The target is the thiol:disulfide interchange protein DsbD N-terminal domain-containing protein from Acidobacteriota, possibly just one domain of it.

Target sequence: MKSFTFWKLRGAVRTVPLLAASLLSFGQNNVLSVTPPEKVTAKAGTTIEVKLSVHVRPGYHINSNQPSDEYLIPLKLSWDPGSLSGAPTSFYPKPSMEKYSFSEKPLSVYTGDFEITTRFGIKDSASSGPATIPGKLRYQACTDRLCLPPKTVEIQLPIEIVK

Starting binder: DEMEYRRLEAFYDFLFREKEEAKVREFPSKEAKREYLYYLNINLKALRASLEELKARGTVDGARVQRLIDKVDEVTRQLQGMVAAL

The two are predicted to dock like this:
Amino acid sequence: MKSFTFWKLRGAVRTVPLLAASLLSFGQNNVLSVTPPEKVTAKAGTTIEVKLSVHVRPGYHINSNQPSDEYLIPLKLSWDPGSLSGAPTSFYPKPSMEKYSFSEKPLSVYTGDFEITTRFGIKDSASSGPATIPGKLRYQACTDRLCLPPKTVEIQLPIEIVK
Amino acid sequence: DEMEYRRLEAFYDFLFREKEEAKVREFPSKEAKREYLYYLNINLKALRASLEELKARGTVDGARVQRLIDKVDEVTRQLQGMVAAL
């Protein structure tokens, strides 16, 4: 049994019809959401950068890619470009350092909206035409009183190889 | 604050049972098991911090709260041993 503080939804909805309650219930199940990336066009043999937009629900924080407590599970974006690219490199934004009572050190976290940039070195030999690069975003969300189990978001990056 | 003590006690009971289940549960990999044990460990740290805060308020019998803290510390030691055995 988890120890959550319950709060009322204060006047945010003038009426609470069945549909509005259903939307609030679904929205509260997802702490982190990712904007599906737009199709990118890449010339074979060039390097491209792709930005992934991430949103974290208020009241929660996400461990950064380098959390300060050994038991915290880090944010990790990974891509499987197959033969289209060499190993991609992801660049994470500067985290906020926040003190929580359950940690001796300030924690390295993300809140709200942020972007992760990934650099792909598209190979000269990459086949031209449309393709999809699958990705995974592994994350752990916490409140000031507890952490949730880690979750993975599946991502699809549509890409058109030209040249 | 008695209600808060009971909520924290329920959180302890949940974490204890999850630790017991982790002993017998089959995980898809050592990494999956380690992540699960890490998830339990960080929540025991969070529970301990909440119990220390409750004890410091002085509104619930401090010896009673301390006994629950001691239980949390024992489960934490057991989880750390399980991680080390991976």
């Amino acid at each position: 049994m988890k120890s959550f503080t319950f709060w009322k939804l204060r006047g945010a909805v003038r009426t609470v019809p069945l549909l509005a309650a259903s939307l609030l219930s679904f929205g509260q199940n997802n702490v982190l959401s990712v904007t599906p990336p737009e199709k990118v066009t890449a010339k074979a043999g060039t390097t491209i950068e792709v930005k992934l937009s991430v949103h974290v629900r208020p009241g929660y924080h996400i461990n950064s890619n380098q959390p300060s407590d050994e038991y915290l599970i880090p944010l990790k974006l990974s891509w499987d470009p197959g033969s289209l690219s060499g190993a991609p490199t992801s660049f994470y934004p500067k985290p906020s350092m926040e003190k929580y009572s359950f940690s001796e050190k300030p924690l390295s976290v993300y809140t709200g909206d942020f972007e992760i940039t990934t650099r792909f070195g598209i190979k000269d030999s990459a086949s031209s035409g449309p393709a999809t690069i699958p990705g995974k975003l592994r994350y752990q969300a916490c409140t000031d009183r507890l952490c949730l189990p880690p979750k993975t978001v599946e991502i699809q990056l549509p890409i058109e190889i030209v040249k | 604050d008695e209600m808060e003590y009971r909520r924290l006690e329920a959180f302890y009971d949940f974490l204890f049972r999850e630790k017991e289940e982790a002993k017998v549960r089959e995980f898809p990999s050592k990494e999956a098991k380690r992540e699960y044990l890490y998830y339990l460990n960080i929540n025991l740290k969070a529970l301990r911090a909440s119990l220390e805060e409750l004890k410091a308020r002085g509104t619930v019998d401090g010896a009673r709260v301390q006994r629950l803290i001691d239980k949390v510390d024992e489960v934490t030691r057991q989880l750390q041993g399980m991680v080390a055995a991976l």

Every structure and binding effect described here was computed, not measured.

## Round 1: T76K

Owing to T76K, the complex was predicted to strengthen. Neither threonine nor lysine at this third-helix position of the binder made steady contact with the target, so the contacts did not explain the gain. The variant became the reference, the design to beat.

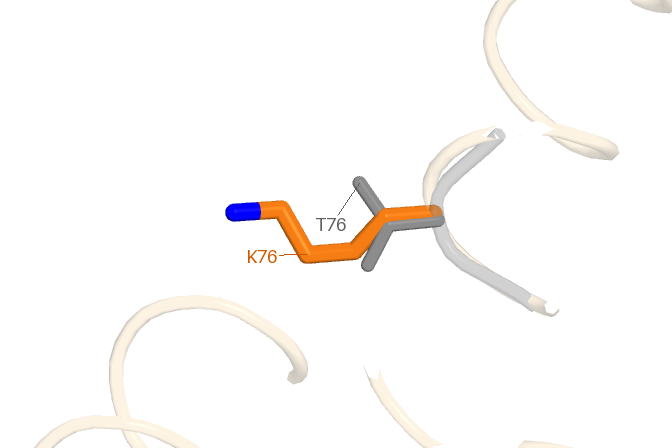
T76K, with the old binder laid onto the new pose, old side chain gray and new orange; no target residue (blue in other close-ups) is near enough to draw. Throughout, dashed lines are the polar contacts of just the one model drawn; the text follows the consensus of the predictions, so the two can differ.

## Round 2: Y39A

Following Y39A, predicted binding was severely impaired. Y39, on the binder's second helix, had rested against target loop residues L148 and P149, and the alanine variant could not be placed reliably. A methyl group probably covered too little of this nonpolar surface.

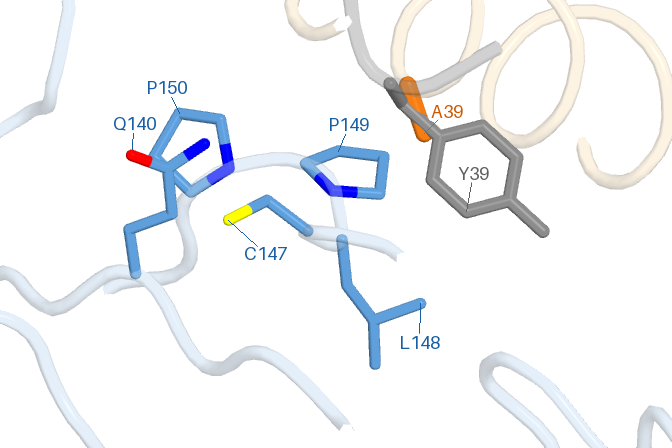
Y39A beside target Q140 and C147 to P150.

## Round 3: A10N/N43G

The predicted change in binding for A10N/N43G was a large decrease, with no dependable docking. Binder A10, in the first helix, had no lasting target contact, whereas N43, in the second, lay against target C147 and hydrogen-bonded to its backbone. Glycine cannot make that side-chain bond and tends to loosen helices, making it the likelier cause, though neither mutation was tested alone.

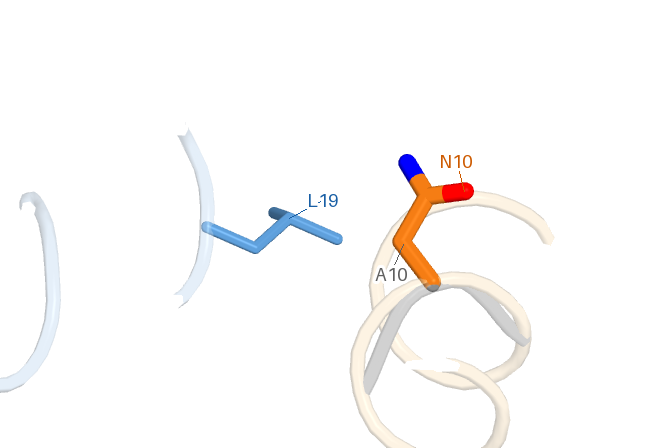
A10N near target L19, with the variant laid onto the earlier pose.

## Round 4: E53I

E53I was computed to be a much worse binder. E53, on the binder's second helix, had hydrogen-bonded to target S101 and formed a salt bridge with target R145. Isoleucine can do neither and was probably ill suited to these polar neighbors; the variant's placement was uncertain.

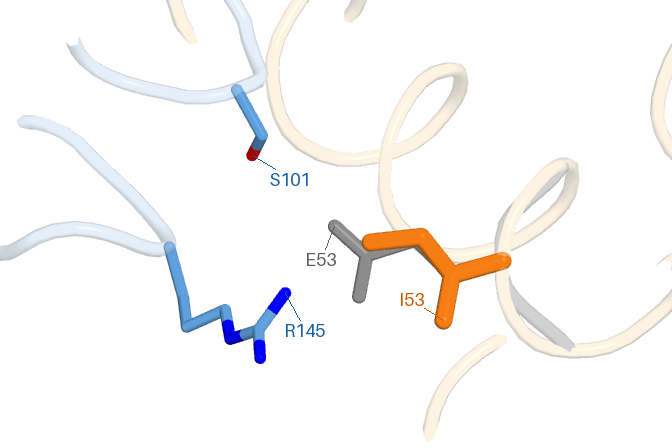
E53I near target S101 and R145, with the variant laid onto the earlier pose.

## Round 5: A10V/K45M

Making A10V/K45M sent predicted binding down. Binder K45, in the second helix, had paired with target D69 and leaned on Y71. Uncharged methionine only grazed target D69, Y71 and F102, while binder V10 brushed target P17 and A20. The lost salt bridge was a plausible but unisolated cause.

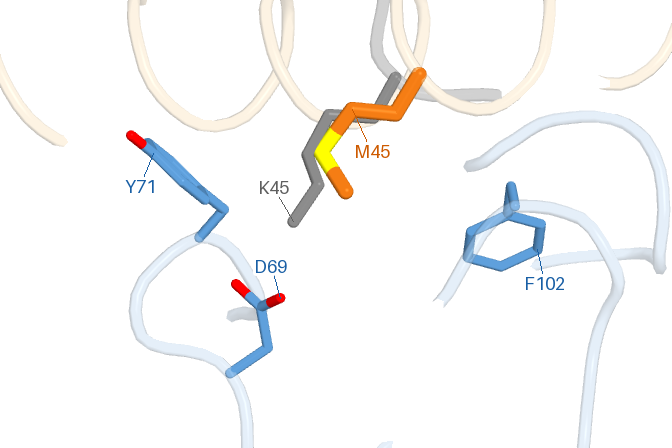
K45M with target D69, Y71 and F102.

## Round 6: Y39L

With Y39L, the modelled complex weakened greatly. Leucine still reached target L148 and P149 and added C147, but the binder shifted. Its S50 gained a hydrogen bond to target R145, while its F11 left target L146 and its I42 left target Y71. Tyrosine's shape apparently mattered beyond hydrophobicity alone.

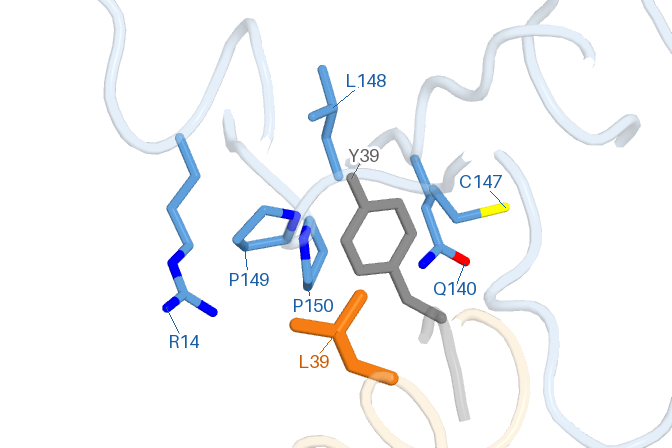
Y39L among target R14, Q140 and C147 to P150.

## Round 7: E53A

After E53A, the complex showed sharply impaired predicted binding. Alanine gave up the links to target S101 and R145 and made no steady contact of its own. Since it is small and favors helices, lost polar character seemed a better explanation than crowding.

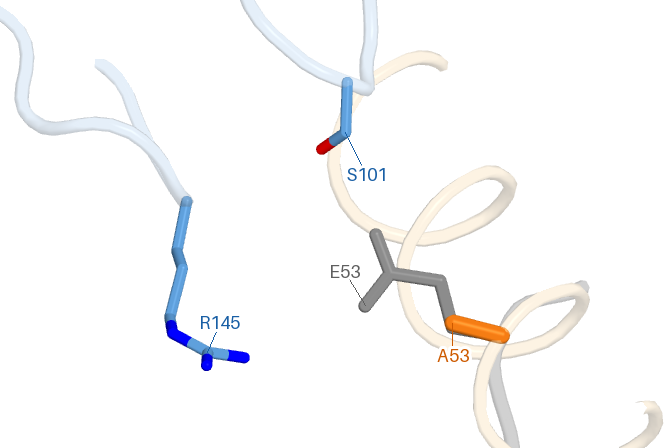
E53A with target S101 and R145.

## Round 8: Y38F

The computed change for Y38F was negligible. Both rings at this second-helix position of the binder sat against target E70 and Y71, suggesting that the hydroxyl contributed little. The reference kept tyrosine.

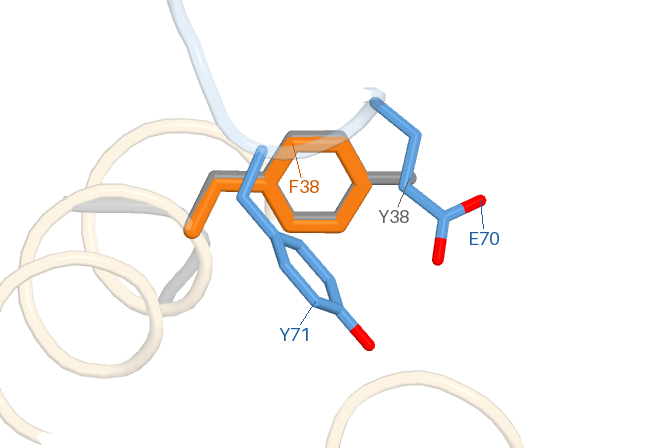
Y38F against target E70 and Y71.

## Round 9: F11A/R17L

F11A/R17L came out as a far worse binder in prediction, with no trustworthy pose. On the binder's first helix, F11 had touched target L23 and L146, and R17 had touched target V16. Removing the aromatic ring may have cost important nonpolar contact, but the two effects could not be separated.

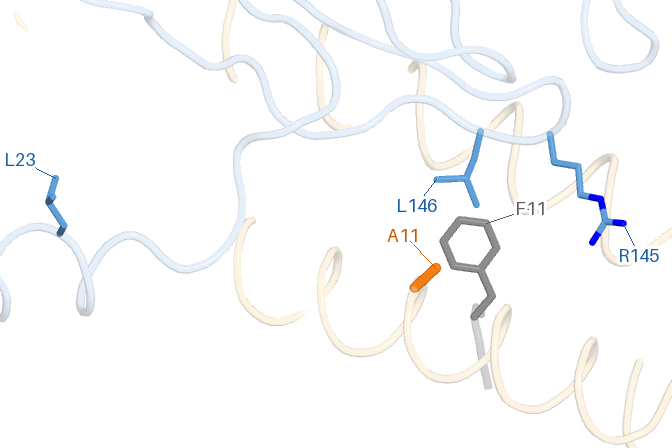
F11A with target L23, R145 and L146.

## Round 10: E53Q

Introducing E53Q lowered expected binding, though less than alanine or isoleucine had. Glutamine, similar in size to glutamate but uncharged, lost the salt bridge to target R145 and only skimmed S101. Polarity seemed to compensate in part.

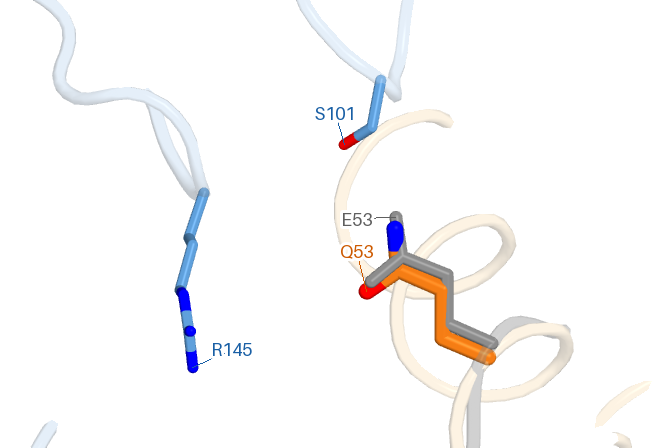
E53Q with target S101 and R145.

## Round 11: E26G/A46I

Owing to E26G/A46I, the predicted complex grew stronger, and both mutations entered the reference. Binder loop position 26 had no steady target contact before or after. In the second helix, A46 had reached only target F102, whereas isoleucine also met R145 and L146. Fuller packing between these target loops probably helped, although a contribution from glycine could not be excluded.

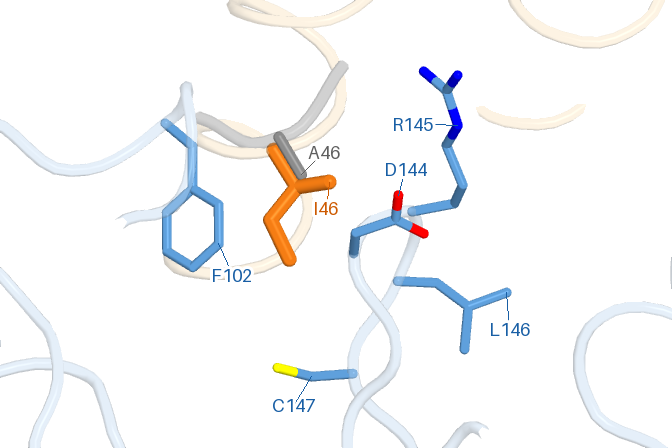
A46I with target F102 and D144 to C147.

## Round 12: E35K/E53Q

Following E35K/E53Q, predicted binding fell steeply and no reliable pose emerged. E35, on the binder's second helix, had contacted target I73 and P150 and paired with R138 on a target strand. Lysine would put like charges together there, while Q53 would forfeit the bridge to target R145. E53Q alone had cost less, on the earlier reference, so the charge reversal probably added harm.

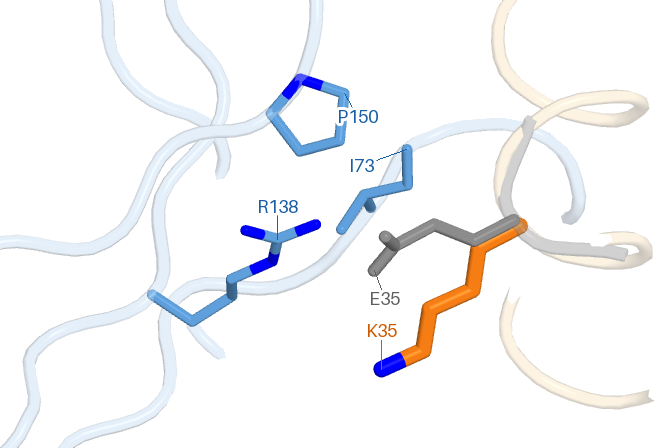
E35K near target I73, R138 and P150, with the variant laid onto the earlier pose.

## Round 13: Y38F

The predicted change for Y38F on the updated reference was again about nil. Phenylalanine preserved the contacts with target E70 and Y71, supporting a role for the ring itself. It was not adopted.

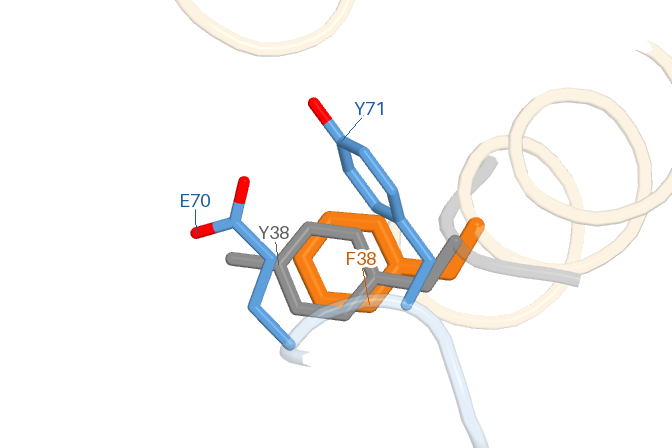
Y38F beside target E70 and Y71.

## Round 14: K45R/I46M

K45R/I46M was roughly neutral for predicted binding. Binder R45 kept the salt bridge to target D69 and leaned on F102 instead of Y71. Binder M46 retained isoleucine's partners and extended to target D144 and C147. Positive charge and nonpolar bulk were conserved, the extra reach brought no net gain, and the reference stood.

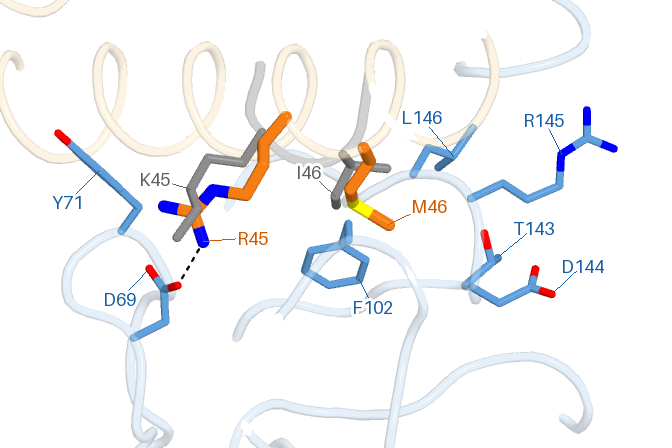
K45R/I46M among target D69, Y71, F102 and T143 to L146.

## Round 15: Y39R

Making Y39R drove computed binding far down. Arginine still lay along target L148 and P149, but binder E35 lost contact with target P150, and binder E53 lost its hydrogen bond to target S101. As with leucine, the interface changed elsewhere, hinting that the tyrosine ring helped seat the whole helix.

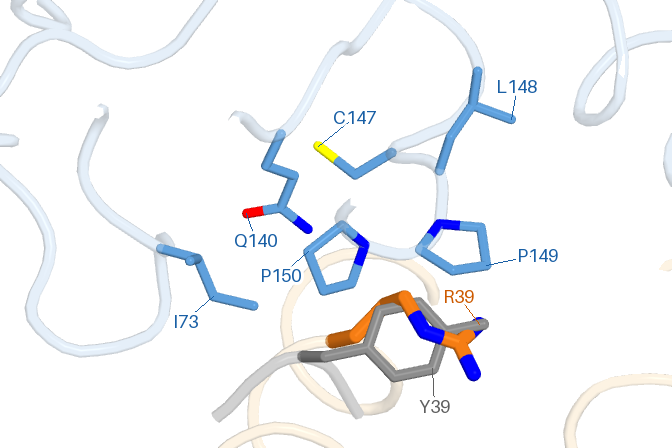
Y39R with target I73, Q140 and C147 to P150.

## Round 16: E53S

With E53S, the modelled complex held about as well as before, and the reference kept glutamate. Serine made no steady target contact, so the links to target S101 and R145 were dispensable here. The contacts did not explain why serine fared better than alanine or glutamine. Its small polar side chain may have suited the site, or binder I46, absent when those were tested singly, may have reduced reliance on E53.

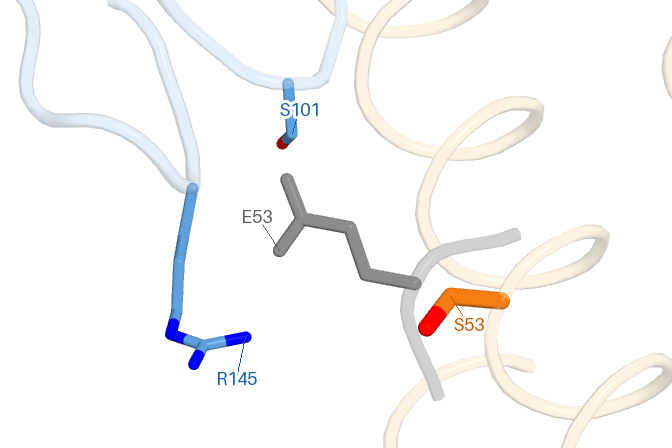
E53S with target S101 and R145.

## Round 17: N41I

Following N41I, the complex showed improved predicted binding, and the variant became the reference. Both residues at this second-helix position touched target Y71, but isoleucine probably offered its ring a better nonpolar surface. Binder Y39 gained contact with target C147, and binder Q80, on the third helix, regained a hydrogen bond to Y71 seen in the starting design. Meanwhile binder E35 drew away from target P150, and binder K45 from Y71.

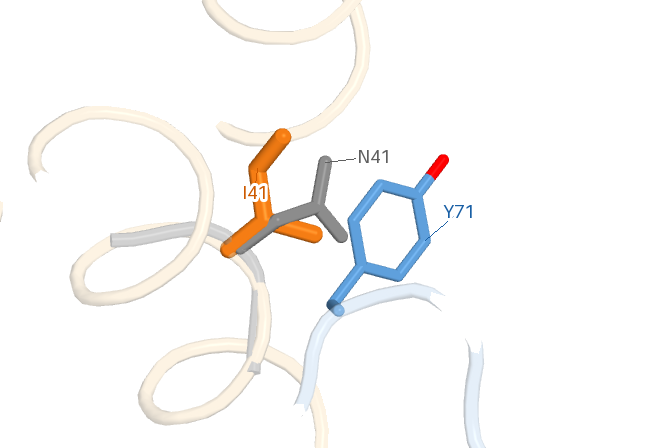
N41I against target Y71.

## Round 18: K45V/I46R

The predicted change for K45V/I46R was a decrease. Binder V45 lost the salt bridge to target D69 and scarcely reached F102. Binder R46 kept target F102, R145 and L146, exchanged C147 for C142, and hydrogen-bonded to the T143 backbone. Binder F14 picked up target L24, while binder I42 lost F102. The missing bridge or the new positive charge beside target R145 could each have been responsible.

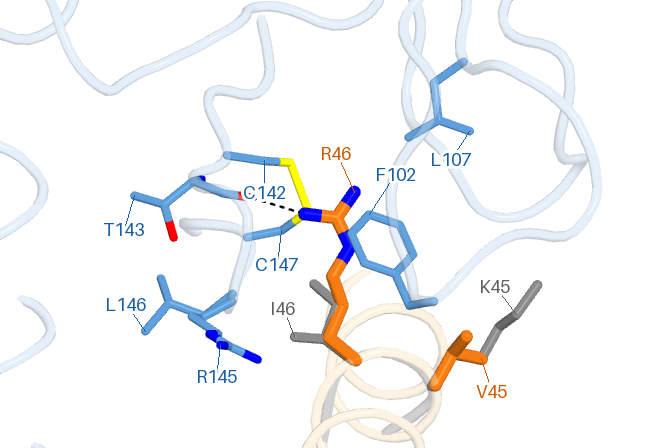
K45V/I46R, with the old binder laid onto the new pose, among target F102, L107, C142, T143 and R145 to C147.

## The design and the target's preferences

The best design came from round 17. It carried E26G/N41I/A46I/T76K and was predicted to bind far better than the start, with a confidently modelled interface.

Final binder: DEMEYRRLEAFYDFLFREKEEAKVRGFPSKEAKREYLYYLIINLKILRASLEELKARGTVDGARVQRLIDKVDEVKRQLQGMVAAL

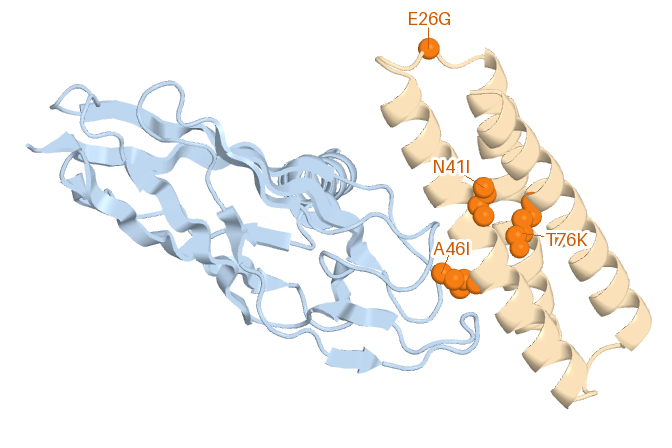
The whole final complex, with the target pale blue, the binder pale orange and side chains that differ from the start as orange spheres.

The predictions favored a binder whose second helix laid nonpolar side chains across the target's loops. Tyrosine was preferred at binder position 39, over target C147 to P149, and either tyrosine or phenylalanine served at 38, against E70 and Y71. Isoleucine at 41 suited target Y71, and a larger nonpolar residue at 46 appeared to suit F102 and L146, though it was tested only in pairs. Binder I42, never mutated, sat among target Y71, L72, F102 and C147. Binder F11 covered target L146 from the first helix.

Around this core, the favored designs placed an acid at binder position 35 for target R138, a base at 45 for D69, and asparagine at 43 for the C147 backbone. These preferences, like that for F11, rested on paired mutations. Binder S50 and Q80, neither varied, hydrogen-bonded to target R145 and Y71. At binder position 53, glutamate engaged target S101 and R145, and serine was the only replacement tolerated.

The predictions argued against trading binder Y39 for a small, aliphatic or positive residue, and against alanine, isoleucine or glutamine at 53. More tentatively, they disfavored removing the charge at 45 or placing positive charge near target R138 and R145. Binder R7 remained close to target R145, an untested possible source of repulsion.